Tuning an antibody Fv against a glutaredoxin domain

The antibody covered a surface made of a helix with exposed hydrophobic side chains and neighbouring loops bearing acidic, basic and aromatic residues. This surface belonged to a glutaredoxin domain-containing protein from an Acidobacteriota bacterium. All structures and binding outcomes here were computed predictions, and none was measured in an experiment.

Target sequence: MVKLIFYTRQNCHLCAVAKAVVRELQQYHDFQVEIRNVDDHPDWIRAYGDEVPVGIIGDRKVFKYRVKEDQLRLAILAS

Starting Fv: VH: QVQLVQSGAEVKKPGSSVKVSCKASGGSFRNSIISWVRQAPGQGLEWMGGILVVEDETNYAQKFQGRVTITADESTSTAYMELSSLRSEDTAVYYCARLDIFDSEEYFWGQGTLVTVSS VL: DIQMTQSPSSLSASVGDRVTITCRASQSILGFLNWYQQKPGKAPKLLIYAASSLQSGVPSRFSGSGSGTDFTLTISSLQPEDFATYYCQQLYYDISTFGQGTKVEIK

Predicted starting complex, target first:
Amino acid sequence: MVKLIFYTRQNCHLCAVAKAVVRELQQYHDFQVEIRNVDDHPDWIRAYGDEVPVGIIGDRKVFKYRVKEDQLRLAILAS
Amino acid sequence: QVQLVQSGAEVKKPGSSVKVSCKASGGSFRNSIISWVRQAPGQGLEWMGGILVVEDETNYAQKFQGRVTITADESTSTAYMELSSLRSEDTAVYYCARLDIFDSEEYFWGQGTLVTVSS
Amino acid sequence: DIQMTQSPSSLSASVGDRVTITCRASQSILGFLNWYQQKPGKAPKLLIYAASSLQSGVPSRFSGSGSGTDFTLTISSLQPEDFATYYCQQLYYDISTFGQGTKVEIK
Repeated sequence: MVKLIFYTRQNCHLCAVAKAVVRELQQYHDFQVEIRNVDDHPDWIRAYGDEVPVGIIGDRKVFKYRVKEDQLRLAILAS
Repeated sequence: QVQLVQSGAEVKKPGSSVKVSCKASGGSFRNSIISWVRQAPGQGLEWMGGILVVEDETNYAQKFQGRVTITADESTSTAYMELSSLRSEDTAVYYCARLDIFDSEEYFWGQGTLVTVSS
Repeated sequence: DIQMTQSPSSLSASVGDRVTITCRASQSILGFLNWYQQKPGKAPKLLIYAASSLQSGVPSRFSGSGSGTDFTLTISSLQPEDFATYYCQQLYYDISTFGQGTKVEIK
């Protein structure tokens, strides 16, 4: 099963919008989402703190800042 | 704290273009969505478009698509809105507004720029 | 572009009245809605963000509620300084939109 790692932050408008799009896509496609608040770990702050929201499948960054539903759908289906 | 200072009022002829500037101080300009909103005399607020500065990603309301260009210059912390093919109904106060992409409470407006289009 | 429709377009009320203003989206915006107050000659001022979160420094007589397509701004006890025009704005879609505004006049 495809797993999307979703790096986010509290009080982040773009993060909230992106999460809503990801949850909408989950209604039609079978994939897991792991939510990671970057402020919970120094390694996550260092890697992603300036580009949340960011979604990663395997080693590939499939979106950052804004998520396009069609692009994410294609990335999930190609995985 | 964040301040947005816009360029001064302009008087333009129909068919010309106008370019309004919006200089940000304080905060991180790179971490901004800069929106442009206009208000004709006695009318409501009208969203024209915006730019996600870090990605240089623009979105325009359909009404203005093809006439408006929004840009940002990180080196001067300044956003620009250019409106072409001006008509008398483009007479309005033009505002810039900044949303911080990491703090939803940081939403600030410039002072507004009056653009008057008359023959 | 989605449409935002405010009701009423204007209203008159007395100091101390409860005032409600509604905003309806043409399609779901979940909770991604802001409310603004604007006085003549001034830039708009943010009152409520994320449908129901009160902006810092805004009096507690202002509150917001709703989700999906239907939203309400409430002023629990109208004060003389609340004479203004109020706007809603959706920020769910990349192309944002404002409601047409509601003018509140004090009797």

Numbering runs sequentially along each chain, without an antibody numbering scheme. Binder residues are marked VH or VL, and unmarked residues belong to the target. The starting Fv served as the initial lead.

The first mutant combined VH I101Y with VL F32M. VH Ile101 had rested against Leu14 and Tyr65, and VL Phe32 against Ala16, Val17 and Ala20 on the helix. Introducing the pair sharply lowered predicted affinity. No reliable binding arrangement emerged. Tyrosine may have been too bulky beside Leu14 and Tyr65, although the methionine could also have contributed.

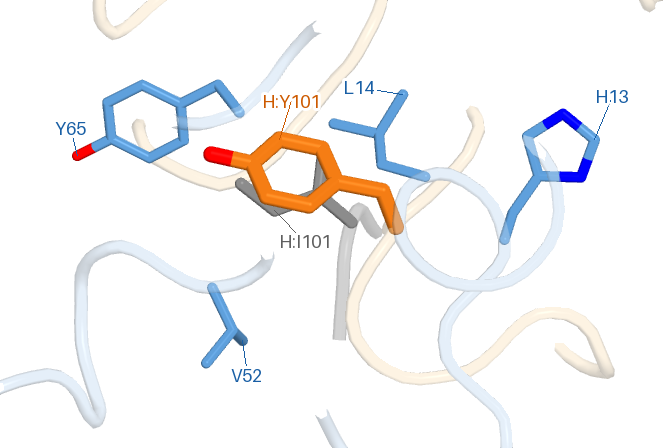
VH I101Y is shown near His13, Leu14, Val52 and Tyr65, with the old side chain gray, the new one orange and target residues blue. Dashes in these pictures mark polar contacts in a single prediction; a bond that most other predictions lack is treated as absent in the text.

VH V54Y and VL L91F each replaced an aliphatic side chain with a ring. VH Val54 had touched Tyr65, while the backbone of VL Leu91 hydrogen-bonded to His13. The computed effect on binding was strongly unfavorable. The Fv could not be placed with confidence, perhaps because one or both rings crowded the interface.

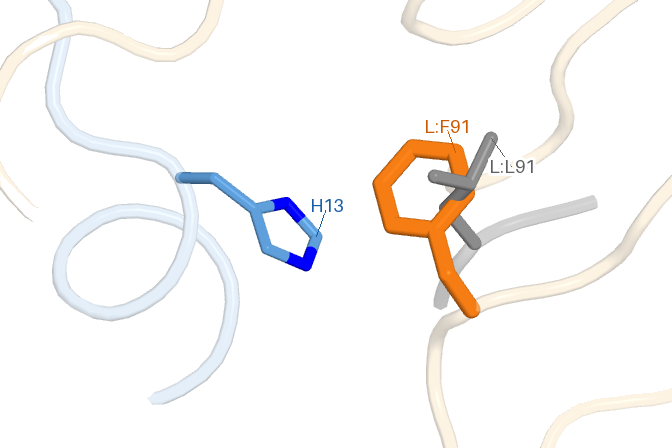
VL L91F is shown beside His13.

Another mutant paired VH S104D with VL D94I. VH Ser104 had hydrogen-bonded to the backbone of Asn11, and VL Asp94 had formed salt bridges with Arg66 and Lys68. Predicted binding was worse than that of the current lead. The aspartate kept a backbone-to-backbone bond with Asn11, but the isoleucine found no steady partner. The Fv shifted, separating VH Leu52 from Tyr65 and breaking the VL Leu91 bond to His13. Either disengaging VL 94 or replacing the small serine could have been responsible.

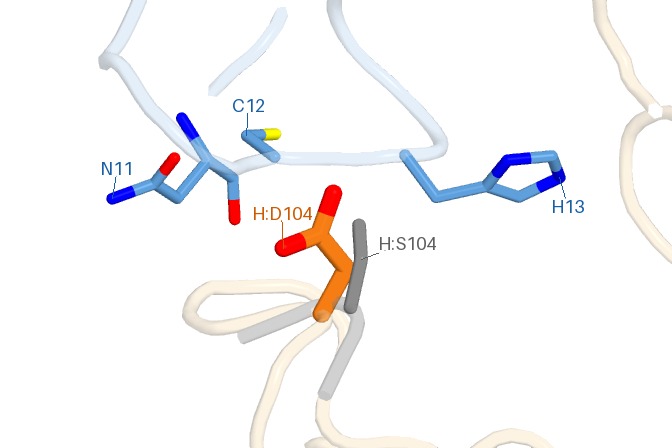
VH S104D is shown with Asn11, Cys12 and His13.

VH E55S and VL F32I altered a glutamate lying against Tyr65 and the phenylalanine on the helix. These mutations greatly reduced predicted affinity. The modelled complex was too uncertain to reveal contacts. Serine may have been too short to reach Tyr65, or isoleucine poorly shaped for the helix.

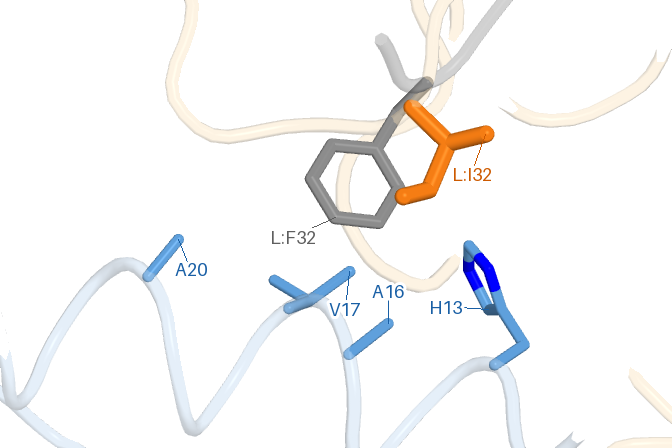
VL F32I is shown with His13, Ala16, Val17 and Ala20.

VH V54W, VL F32N and VL Y92F came together, at positions that had contacted Tyr65, the helix around Ala16, and Val17, respectively. Their predicted effect was highly unfavorable. No dependable complex resulted. A bulky tryptophan and a polar asparagine facing hydrophobic residues were both plausible liabilities.

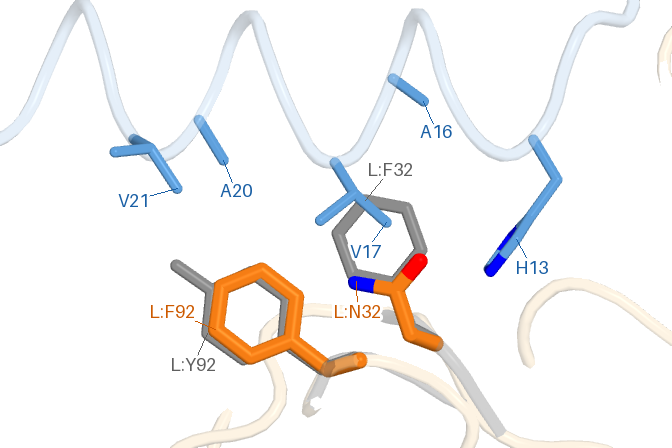
VL F32N and Y92F are overlaid on the lead's pose near His13, Ala16, Val17, Ala20 and Val21.

VH L99Q and VL Y92K put polar side chains where leucine had met His13 and tyrosine had met Val17. Modelled binding was on par with that of the current lead, which was retained. The glutamine only grazed His13, and the lysine made faint contact with Val17 and Glu24. Close packing at these positions therefore seemed dispensable.

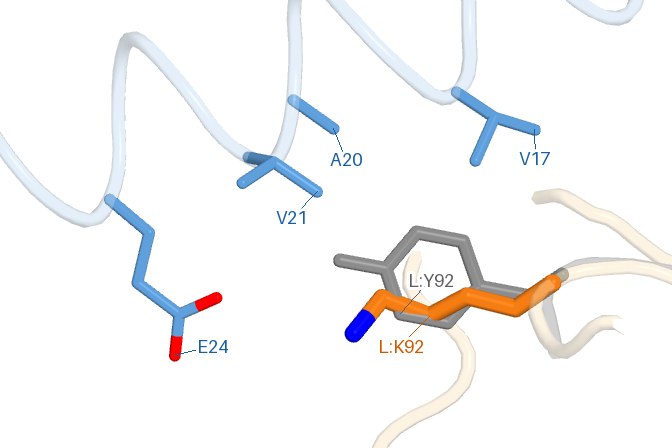
VL Y92K is shown with Val17, Ala20, Val21 and Glu24.

VH V54W was then combined with VH F102Q and VL Y92I. The original residues had touched Tyr65, the loop containing Asp50 and Val52, and Val17, respectively. Introducing them cut predicted affinity severely. The binding arrangement was unresolved. Enlarging VH 54 was again suspect, though losing the ring at VH 102 might also have mattered.

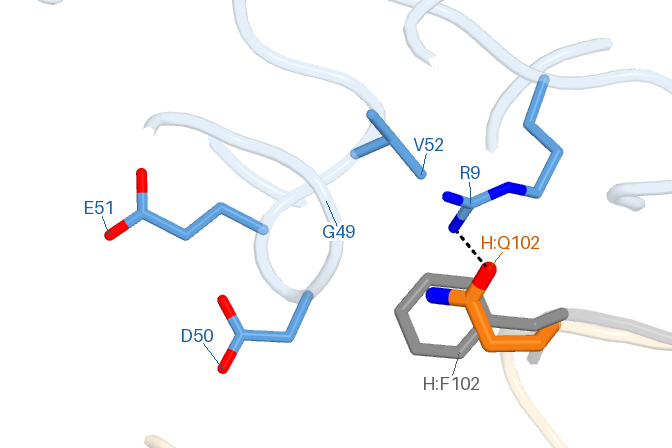
VH F102Q is shown with Arg9, Gly49, Asp50, Glu51 and Val52.

VH V54Y was paired with VH N59E, changing the valine against Tyr65 and an asparagine that only brushed Arg66. The effect on computed binding was very unfavorable. No trustworthy placement was found. Every mutant with a ring at VH 54 had now fared badly, suggesting limited room beside Tyr65, although none tested that change alone.

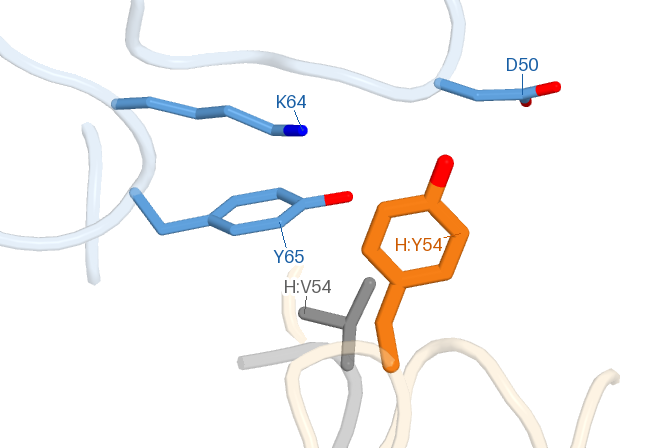
VH V54Y is shown with Asp50, Lys64 and Tyr65.

VL F32L, made alone, replaced the ring lying across Ala16, Val17 and Ala20. Predicted binding was better than that of the current lead, and this mutant took its place. Leucine kept Ala16 and Val17, while VL Leu30 picked up Ala20 and VL Leu91 settled against His13. VH Leu52 exchanged Tyr65 for Leu14. A smaller hydrophobic side chain probably let neighbouring residues approach the helix. The earlier methionine and isoleucine had come with other mutations, so their own merits remained unknown.

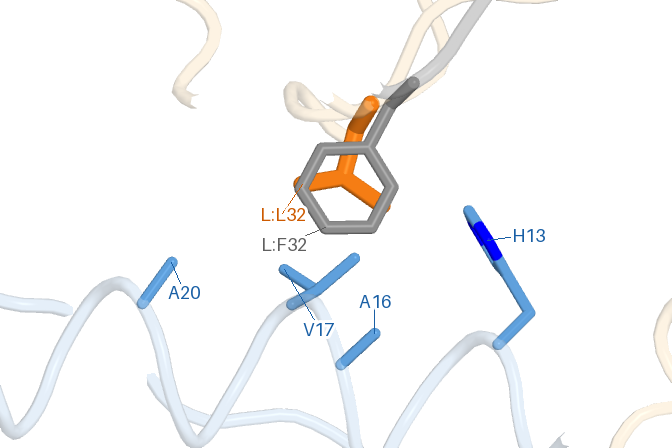
VL F32L is shown with His13, Ala16, Val17 and Ala20.

VH F102H and VH E105Q changed the ring against Asp50 and Val52 and a glutamate in marginal contact with Asn11. Introducing them raised predicted affinity, and both were carried forward. Histidine preserved the ring's contacts and hydrogen-bonded to the Val52 backbone, while glutamine stayed marginal. VH Ile101 gained a backbone bond to Leu14, although VH Ile33 and VH Leu52 lost touch with that residue. A polar ring may have suited this acidic loop, but removing the glutamate's charge could also have helped.

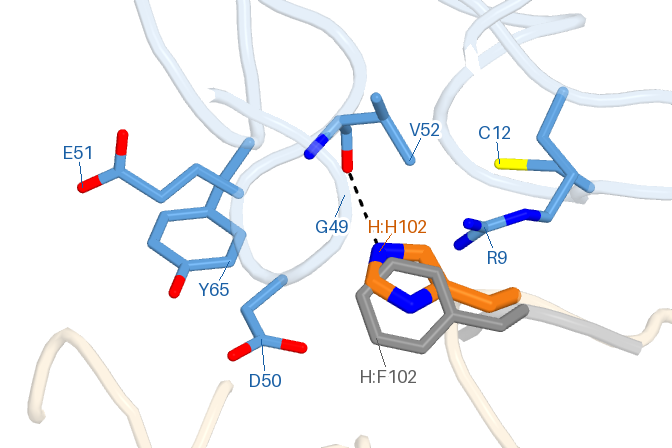
VH F102H is shown with Arg9, Gly49, Asp50, Glu51, Val52 and Tyr65.

The next mutant carried VH N31K, VL L32V and VL D94W. VH Asn31 had lacked a steady partner, VL Leu32 had touched Ala16 and Val17, and VL Asp94 had paired with Arg66 and Lys68. The predicted effect was favorable, making this the current lead. Lysine reached Asp50 and hydrogen-bonded to Tyr65, while valine only skimmed His13 and Val17. Tryptophan gave up the salt bridges but lay against Arg66, which now paired with VH Glu55. The bonds from VH His102 to Val52 and VH Ile101 to Leu14 disappeared. A positive charge near Asp50 and a broad ring against arginine were both plausible gains, but could not be separated.

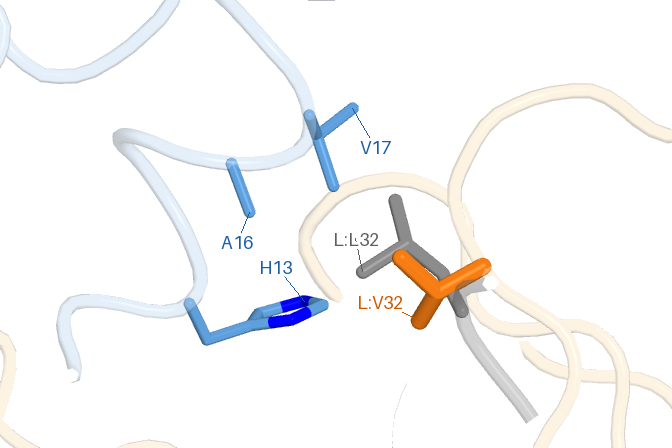
VL L32V is shown with His13, Ala16 and Val17.

VH L52V shortened a leucine then touching Tyr65, and the accompanying VH S104Y enlarged a serine whose backbone bonded to Asn11 and His13. Predicted binding fell far below that of the current lead. Valine lost steady contact, and tyrosine leaned against Asn11, keeping the backbone bond there but not to His13. The Fv shifted, and the salt bridge between VH Glu55 and Arg66 broke. Too little reach at VH 52 or too much bulk at VH 104 may have displaced it.

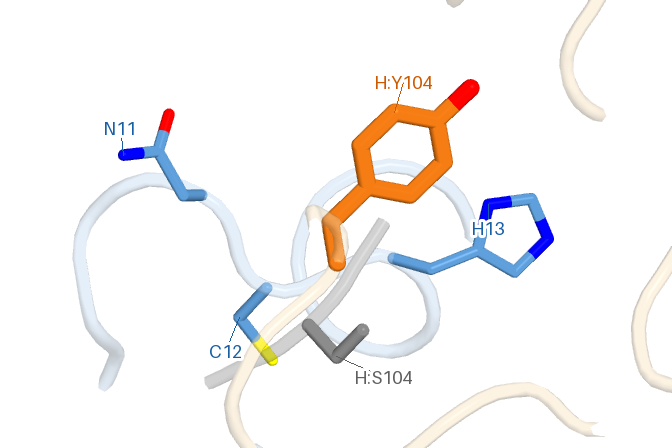
VH S104Y is shown with Asn11, Cys12 and His13.

VH I33S was combined with VL Y93F. VH Ile33 had touched Leu14. VL Tyr93 had lain among Leu14, Val17, Ala18 and Arg66, hydrogen-bonding to the Val67 backbone and, through its own backbone, to His13. Introducing the pair increased predicted affinity, and both mutations were kept. Serine made no steady contact. Phenylalanine lost the bond to Val67 but kept the other contacts and nestled against Val21 and Val67. VL Leu30 gained Ala20 and Val21, and VH Glu55 switched from Arg66 to Lys64. The largely hydrophobic site may have preferred a ring without a hydroxyl, though the serine's contribution was unknown.

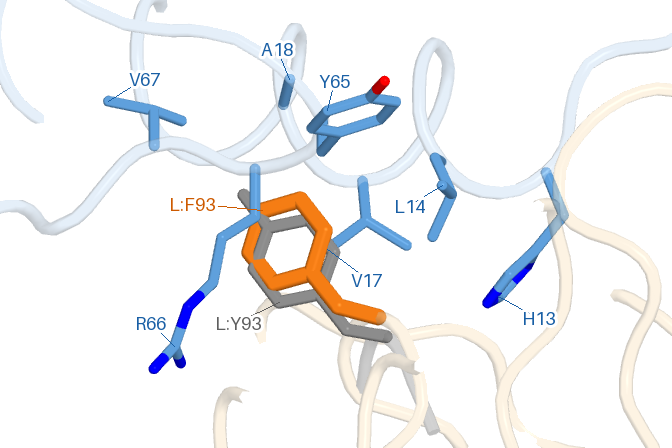
VL Y93F is shown with His13, Leu14, Val17, Ala18, Tyr65, Arg66 and Val67.

VH E57Y, VH I101M and VL L30Y followed. VH Glu57 had formed salt bridges with Arg66 and Lys68, VH Ile101 had touched Leu14 and Tyr65, and VL Leu30 had covered Ala20, Val21 and Glu24. The computed effect was strongly unfavorable. No credible complex was obtained. Losing the charge pairing or disturbing either aliphatic contact could have accounted for this.

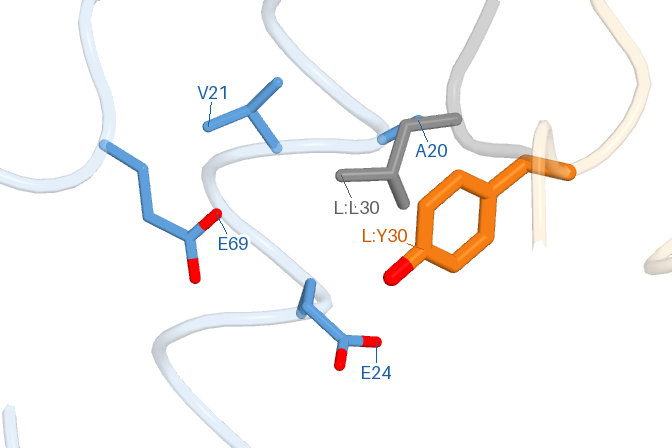
VL L30Y is overlaid on the lead's pose near Ala20, Val21, Glu24 and Glu69.

VL L91S, a single mutation, replaced the leucine resting against His13. Predicted binding was far worse than that of the current lead. Serine made no steady contact. Although VH Leu99 regained His13, the salt bridges from VH Glu55 to Lys64 and VH Glu57 to Arg66 were lost, and VH Leu52 left Tyr65 for Arg66. The leucine probably helped seat the whole Fv.

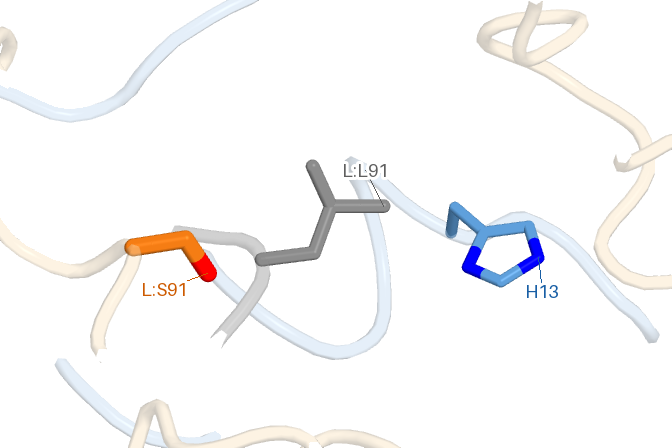
VL L91S is shown beside His13.

The best design overall carried VH N31K, I33S, F102H and E105Q with VL F32V, Y93F and D94W. Its interface was modelled confidently, and its predicted binding was far better than that of the starting Fv.

Final Fv: VH: QVQLVQSGAEVKKPGSSVKVSCKASGGSFRKSSISWVRQAPGQGLEWMGGILVVEDETNYAQKFQGRVTITADESTSTAYMELSSLRSEDTAVYYCARLDIHDSQEYFWGQGTLVTVSS VL: DIQMTQSPSSLSASVGDRVTITCRASQSILGVLNWYQQKPGKAPKLLIYAASSLQSGVPSRFSGSGSGTDFTLTISSLQPEDFATYYCQQLYFWISTFGQGTKVEIK

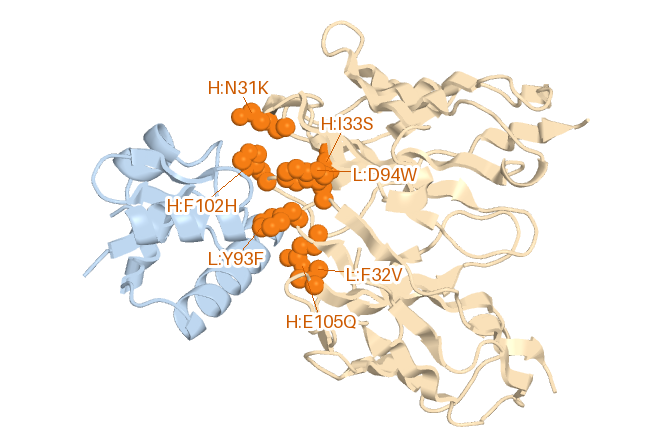
The whole final complex is shown with the target pale blue, the binder pale orange and side chains that differ from the start as orange spheres.

Against this target, the predictions favored hydrophobic coverage of the helix: leucine at VL 91 against His13, phenylalanine at VL 93 between the helix and Val67, leucine at VL 30, and a modest aliphatic residue at VL 32. Around Tyr65, they favored keeping VH Leu52, Val54 and Ile101. The basic Lys64, Arg66 and Lys68 were met by VH Glu55 and Glu57, with room for tryptophan at VL 94, while the Asp50 loop accepted histidine at VH 102 and lysine at VH 31. The clearest change to avoid was shrinking VL 91 to serine. Rings at VH 54, replacements at VH 101 or 104, and removal of either glutamate also accompanied weaker predicted binding, though only alongside other mutations.